# Designing a nanobody against a DUF1697 domain-containing protein

The target, from a Pyrinomonadaceae bacterium: MSKSTKTLERKVESLLQETFGYRVATFIRSTSEVANIAEYKPFDDSELDADGNVLYIAFTADEPSTESKRMLLTFITEVDDFKVYGREVYWLSRKNISESKFSGAQLERILRMPATIRNANTVKRIAFKYALFADKNTSH

The starting nanobody, numbered sequentially along its chain: QVQLQESGGGLVQPGGSLRLSCAASGTDSEIYAMGWYRQAPGKERELVASIAYNGYKKYAESVEGRFTISRDNVKNTLYLQMNSLKPEDTAMYYCRDELYDSWGQGTQVTVSS

A model of the two together, with the target as the first chain:
Amino acid sequence: MSKSTKTLERKVESLLQETFGYRVATFIRSTSEVANIAEYKPFDDSELDADGNVLYIAFTADEPSTESKRMLLTFITEVDDFKVYGREVYWLSRKNISESKFSGAQLERILRMPATIRNANTVKRIAFKYALFADKNTSH
Amino acid sequence: QVQLQESGGGLVQPGGSLRLSCAASGTDSEIYAMGWYRQAPGKERELVASIAYNGYKKYAESVEGRFTISRDNVKNTLYLQMNSLKPEDTAMYYCRDELYDSWGQGTQVTVSS
Repeated sequence: MSKSTKTLERKVESLLQETFGYRVATFIRSTSEVANIAEYKPFDDSELDADGNVLYIAFTADEPSTESKRMLLTFITEVDDFKVYGREVYWLSRKNISESKFSGAQLERILRMPATIRNANTVKRIAFKYALFADKNTSH
Repeated sequence: QVQLQESGGGLVQPGGSLRLSCAASGTDSEIYAMGWYRQAPGKERELVASIAYNGYKKYAESVEGRFTISRDNVKNTLYLQMNSLKPEDTAMYYCRDELYDSWGQGTQVTVSS
């Protein structure tokens, strides 16, 4: 399980480097890190479960600088909200209110580093898959 | 670095009012994004109100129309005016600075007849 997980990560890293030409380190997370990321609640359940709200998780190689965090917080509006924790940026888009004027490209410019952005539901599915493997492996 | 100190909690009857304050101090105490959170016994901590850098305010549905968040950028102080208090508002109230992920120690609000 851990060996096949590392192999998958390396394949994703290679594909990203070939396809986009930027650092693939933004995808390296351990199985325990992914589980923690999936469990973290940057916003209340009422926000996360609301119709039209979408949570994105941006993965970066390093923790954003304080200057980047400061700049990011100035982009909080009624539509787009942000929390930074560790090496992840949590972007809540409240699309029922209006169209978002924020983008992944704008996020990368603020952070001054590449980021891979995934819907949080995708991350939760990955973490659930790892949890099933961990349960089977931790019995010994 | 920021230190947060809440005050203004207490015991009130239903329908009463309280005003919470959160004084921010330290070398980097300018308010960028802050909020009030609360935690009742046996419940998870939840957002009550937040204020963004541009002044946008957001409230939990349970308190909208009754609570008002505000800030004084000269004093680096965040406020929560709580009107029409209900027993369900009983909780420990915390302020949080989102830039530094800093929390105060909390102030207790108890609403009972």

All structures and effects described here are computed predictions, and none rests on a binding measurement.

## Variant 1

What do Y32->F in CDR1 and D101->E in CDR3 do to the starting design?

Prediction: The pair is expected to hurt badly. Binder Y32 lies against R70 and T74 on a target helix, while D101 has no lasting contact. Removing a hydroxyl and lengthening an acid seem mild, yet the variant cannot be placed reliably, and the contacts do not explain why.

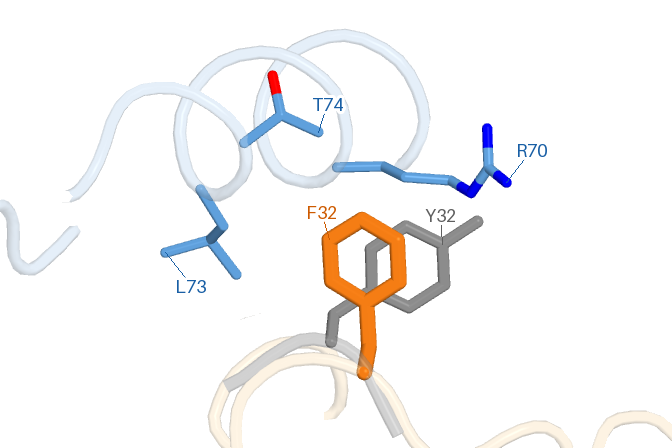
Y32->F beside target R70, L73 and T74, with the old side chain gray, the new one orange and target residues blue. The close-ups each come from a single predicted structure, whose polar contacts are dashed; the text follows the consensus of the predictions, so the two can differ.

## Variant 2

How does Y32->V fare alone?

Prediction: Computed binding stays about level. The smaller valine keeps target T74 and trades R70 for hydrophobic L73. Binder E98 and L99 gain backbone hydrogen bonds to target K69, and D101 forms a salt bridge with it, without net benefit. Position 32 apparently needs no ring, but the starting design remains the parent sequence.

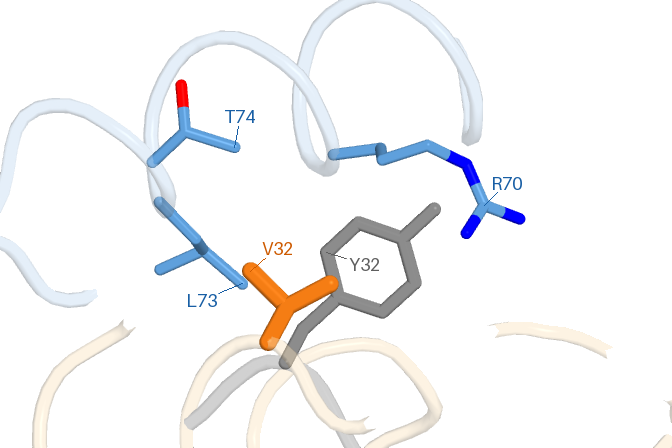
Y32->V with target R70, L73 and T74.

## Variant 3

What follows from Y53->F and Y56->T, both in CDR2?

Prediction: These changes are predicted to destabilize the complex greatly. In the parent sequence, Y53 rests on target T74, and Y56 covers the target loop at T77 and E78. The variant has no dependable pose. Threonine may be too short to cover that loop, or the hydroxyl at 53 may matter.

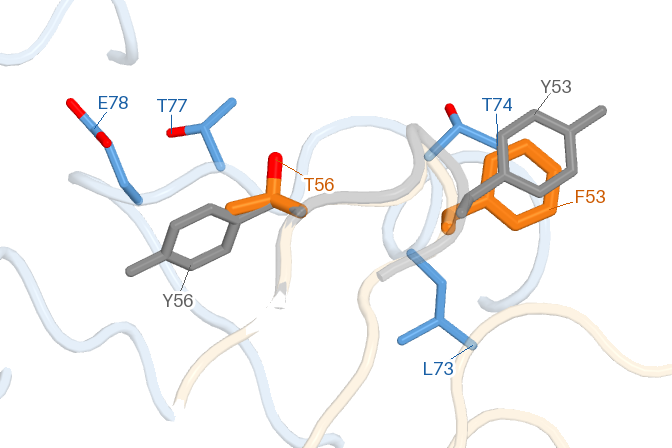
Y53->F and Y56->T overlaid on the earlier pose, near target T74, T77 and E78.

## Variant 4

What happens with Y56->S in CDR2 and E98->P in CDR3?

Prediction: Computed binding falls steeply, and no convincing complex emerges. Serine offers target T77 and E78 little surface. Proline removes the acid that paired with target K83 and restricts the CDR3 backbone. Either could be responsible.

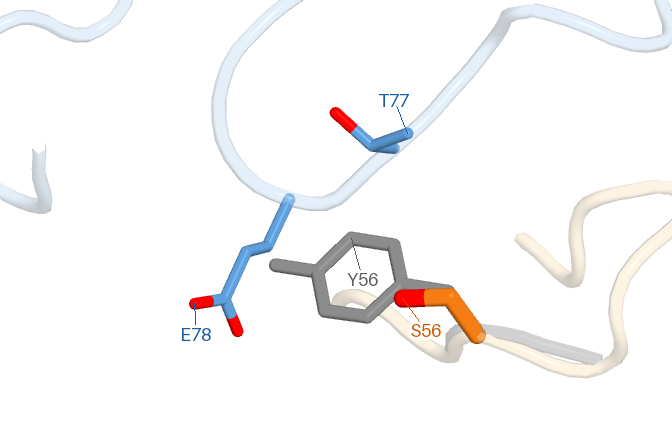
Y56->S overlaid on the earlier pose, near target T77 and E78.

## Variant 5

What is the effect of A33->K in CDR1 with Y56->L?

Prediction: The combination is predicted to stabilize the complex and becomes the parent sequence. Binder A33 touched target L73, whereas lysine lies along I76 and reaches D81 to form a salt bridge. L56 preserves the packing on target T77 and E78.

Elsewhere, binder Y32 picks up L73, N54 hydrogen-bonds to the I76 backbone, and D101 pairs with K83. Binder L47 loses its backbone hydrogen bond to target D44, and E98 its packing on K83. The lysine's charge pair is a plausible source of the gain, though neither change is tested alone.

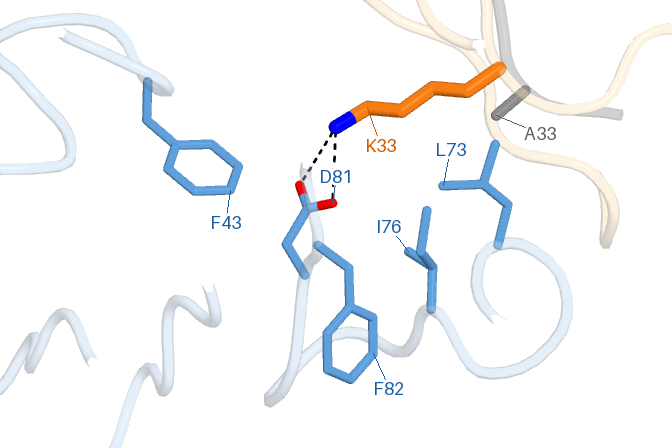
A33->K with target L73, I76 and D81.

## Variant 6

How do Y32->L, E98->K and Y100->G act together across CDR1 and CDR3?

Prediction: They are expected to hurt severely, and the binder's placement becomes uncertain. In the parent sequence, Y32 contacts target R70, L73 and T74, E98 makes a salt bridge and a backbone hydrogen bond with K83, and Y100 hydrogen-bonds to R70. Lysine at 98 would face a like charge, and glycine leaves no side chain for R70, so both are suspects.

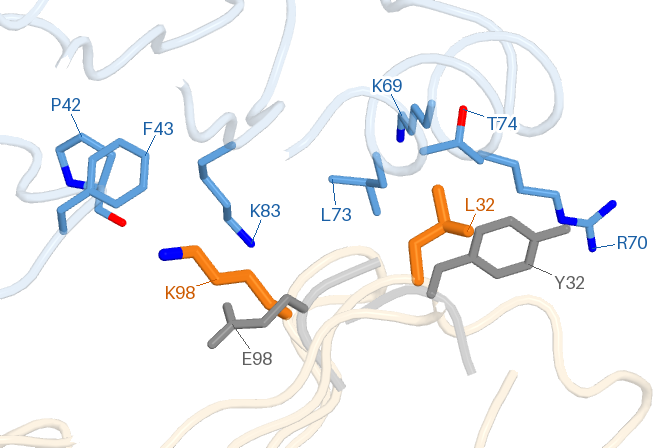
Y32->L and E98->K overlaid on the earlier pose, near target R70, L73, T74 and K83.

## Variant 7

What about Y32->V together with R96->K and D101->N in CDR3?

Prediction: Computed binding goes up, and all three changes enter the parent sequence. Binder V32 retains target R70 and L73 but leaves T74. K96, like the arginine, sits near the similarly charged target K83. N101 exchanges a salt bridge with K83 for a hydrogen bond to the backbone of V84, on a target strand.

Binder Y37 now hydrogen-bonds to K83, E98 packs against it again, and L47 regains its bond to target D44. Valine alone was neutral earlier, which hints at a CDR3 contribution, but the background differs and the credit cannot be divided.

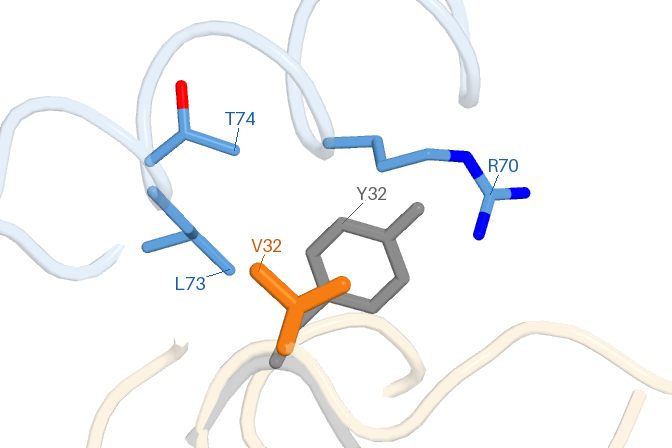
Y32->V with target R70, L73 and T74.

## Variant 8

What comes of S29->V and K33->N in CDR1, plus L56->E?

Prediction: A large destabilization is predicted, with no trustworthy pose. Binder S29 has no persistent contact to lose, but K33 holds target I76 and D81, and asparagine is shorter and uncharged. Glutamate replaces the leucine covering target T77 and E78, and may be repelled by the latter.

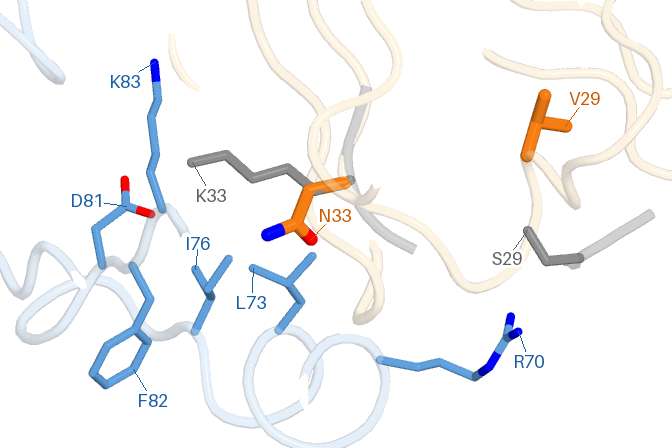
K33->N and S29->V overlaid on the earlier pose, near target R70, L73, I76 and D81.

## Variant 9

How does CDR3 respond to L99->I and Y100->E?

Prediction: Computed binding drops sharply. Binder L99 nestles among T66, K69, R70 and L73 on the target helix, and Y100 now leans on T66. After the changes, no clear binding arrangement is found. Isoleucine branches nearer the backbone and may fit poorly, while glutamate lacks tyrosine's broad ring.

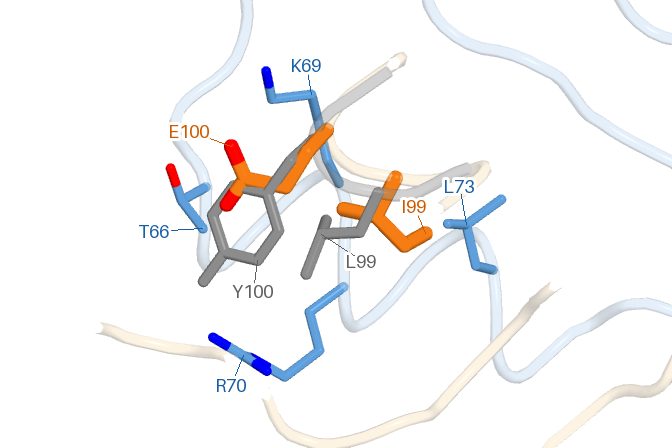
L99->I and Y100->E overlaid on the earlier pose, near target T66, K69, R70 and L73.

## Variant 10

What results from Y53->L in CDR2 and Y100->D in CDR3?

Prediction: This pair is expected to hurt considerably. Binder Y53 and Y100 pack against target T74 and T66, respectively, and neither replacement keeps a steady contact. Binder L99 also slips off T66, and E98 stops packing on target K83. The rings probably supply reach that shorter side chains lack, although their separate roles are unresolved.

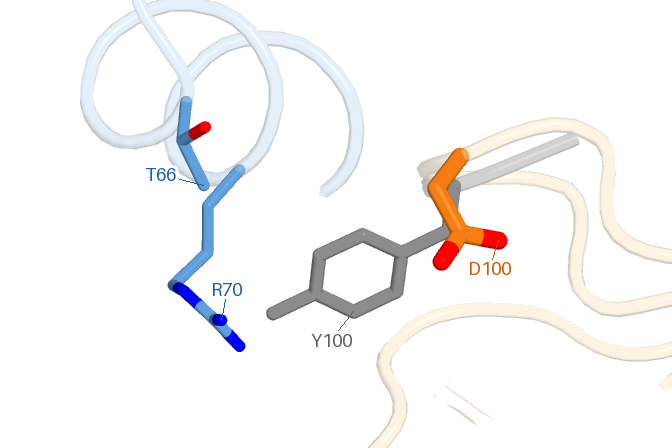
Y100->D with target T66 and R70.

## Variant 11

What does L99->G do by itself?

Prediction: It is predicted to destabilize the complex heavily, leaving the pose undetermined. Glycine removes the side chain that meets target T66, K69, R70 and L73, and makes the loop more flexible. As a lone change, it suggests that this leucine anchors CDR3.

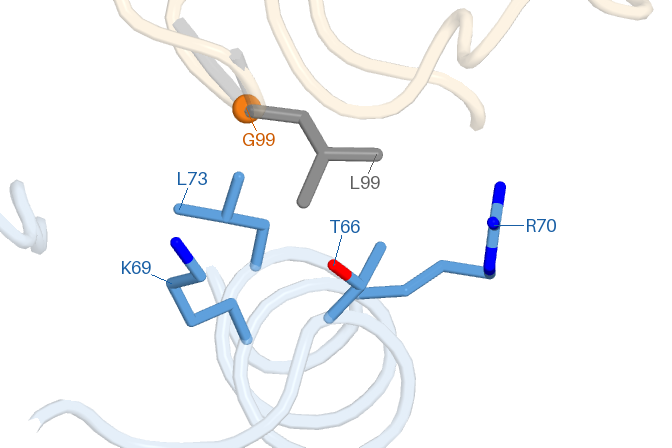
L99->G overlaid on the earlier pose, near target T66, K69, R70 and L73.

## Variant 12

What is the consequence of A52->R in CDR2?

Prediction: Computed binding goes far down. The binder's alanine presses its methyl group against target I76, whereas the arginine variant finds no credible position. Despite acidic residues along this stretch of the target, a long, charged side chain probably cannot fit at such a close hydrophobic contact.

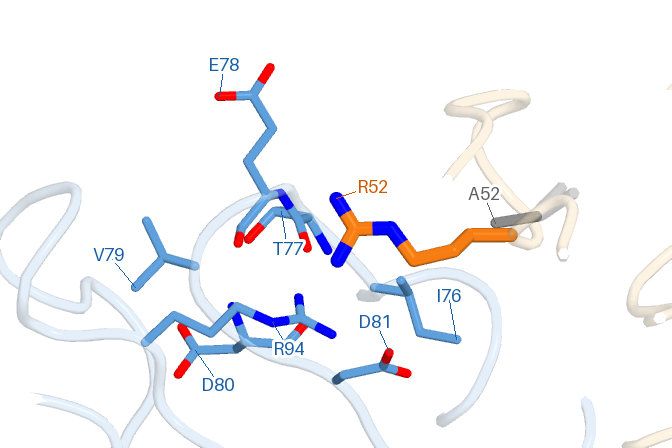
A52->R overlaid on the earlier pose, near target I76, E78, D80, D81 and R94.

## Variant 13

How does the design take E98->D in CDR3?

Prediction: The change is expected to help, and it joins the parent sequence. Aspartate keeps the negative charge and the packing against target K83, but the salt bridge disappears. The contacts therefore do not account for the gain, though the shorter side chain may suit the loop better.

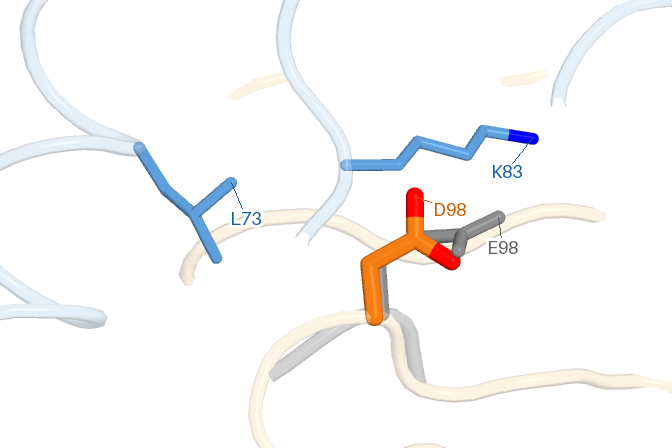
E98->D with target L73 and K83.

## Variant 14

What happens with L99->Y?

Prediction: Marked destabilization of the complex is predicted. Leucine's fit among target T66, K69, R70 and L73 gives way to an unreliable pose. The ring may be too bulky, and together with the glycine result this suggests a site that selects for size and shape.

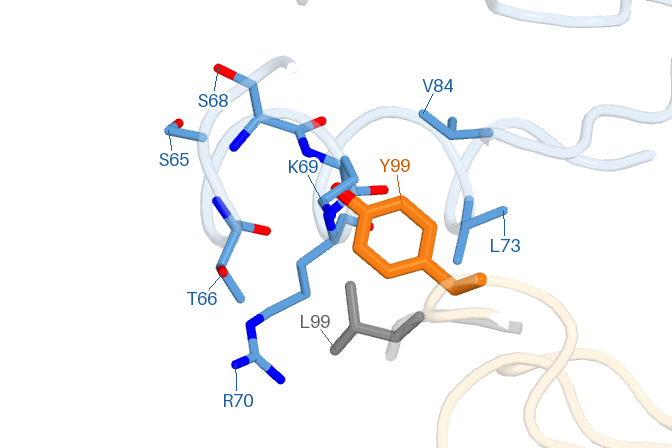
L99->Y overlaid on the earlier pose, near target T66, K69, R70 and L73.

## Variant 15

What do A52->T in CDR2 and N101->E in CDR3 bring?

Prediction: Computed binding declines greatly, so the parent sequence stands. Binder T52 still meets target I76, but E101 loses the hydrogen bond to the V84 backbone and only grazes K83 and V84. Unlike asparagine, glutamate has no side-chain amide to donate such a bond, though threonine's added bulk could also contribute.

In the framework, Y37 loses its hydrogen bond to target K83 and E44 its salt bridge with target K41. Binder E46 is no longer close to the like-charged target D44, but any relief appears insufficient.

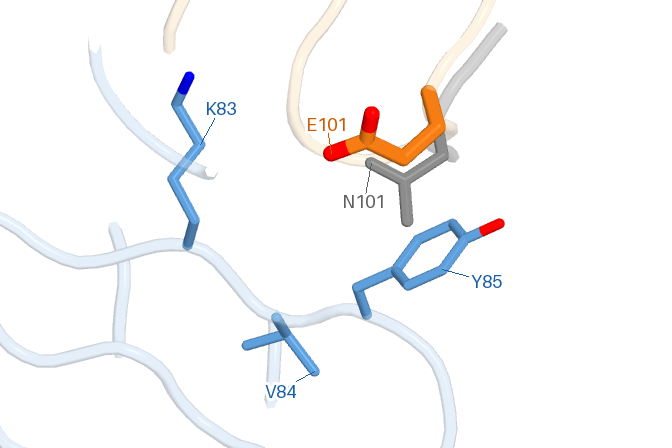
N101->E with target K83, V84 and Y85.

## What the predictions favor

The best design is variant 13, which carries Y32->V, A33->K, Y56->L, R96->K, E98->D and D101->N. It has a confidently modelled interface and is predicted to bind far better than the starting nanobody.

Its sequence: QVQLQESGGGLVQPGGSLRLSCAASGTDSEIVKMGWYRQAPGKERELVASIAYNGLKKYAESVEGRFTISRDNVKNTLYLQMNSLKPEDTAMYYCKDDLYNSWGQGTQVTVSS

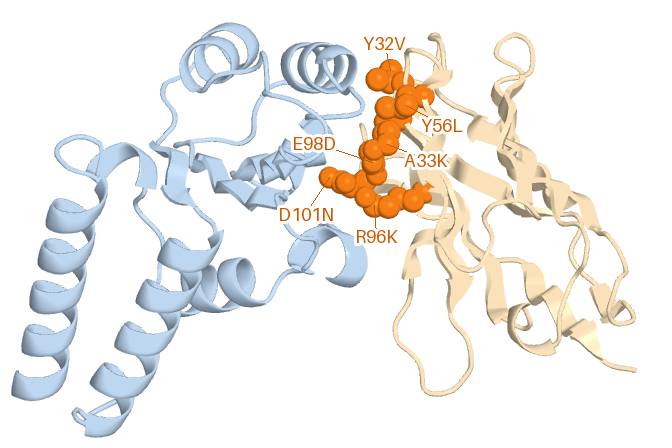
The final complex, target pale blue and binder pale orange, with side chains that differ from the start as orange spheres.

Along the target helix, the predictions favor nonpolar packing: binder L99 among T66, K69, R70 and L73, with tyrosines at 100 and 53 on T66 and T74. Valine suffices at 32, against L73. At the following target loop, they favor a small residue at binder 52 against I76, N54 bonding to that backbone, and leucine at 56 over T77 and E78.

The target strands appear to want polar partners: binder K33 for D81, D98 and Y37 for K83, and N101 for the V84 backbone. Binder framework residues E44 and L47 add contacts with target K41 and D44.

The clearest changes to avoid are glycine or tyrosine at binder 99 and arginine at 52. Short polar residues at 56, lysine or proline at 98, acids at 100 and glutamate at 101 also look unfavorable, but appear only in combinations, so their individual effects remain uncertain.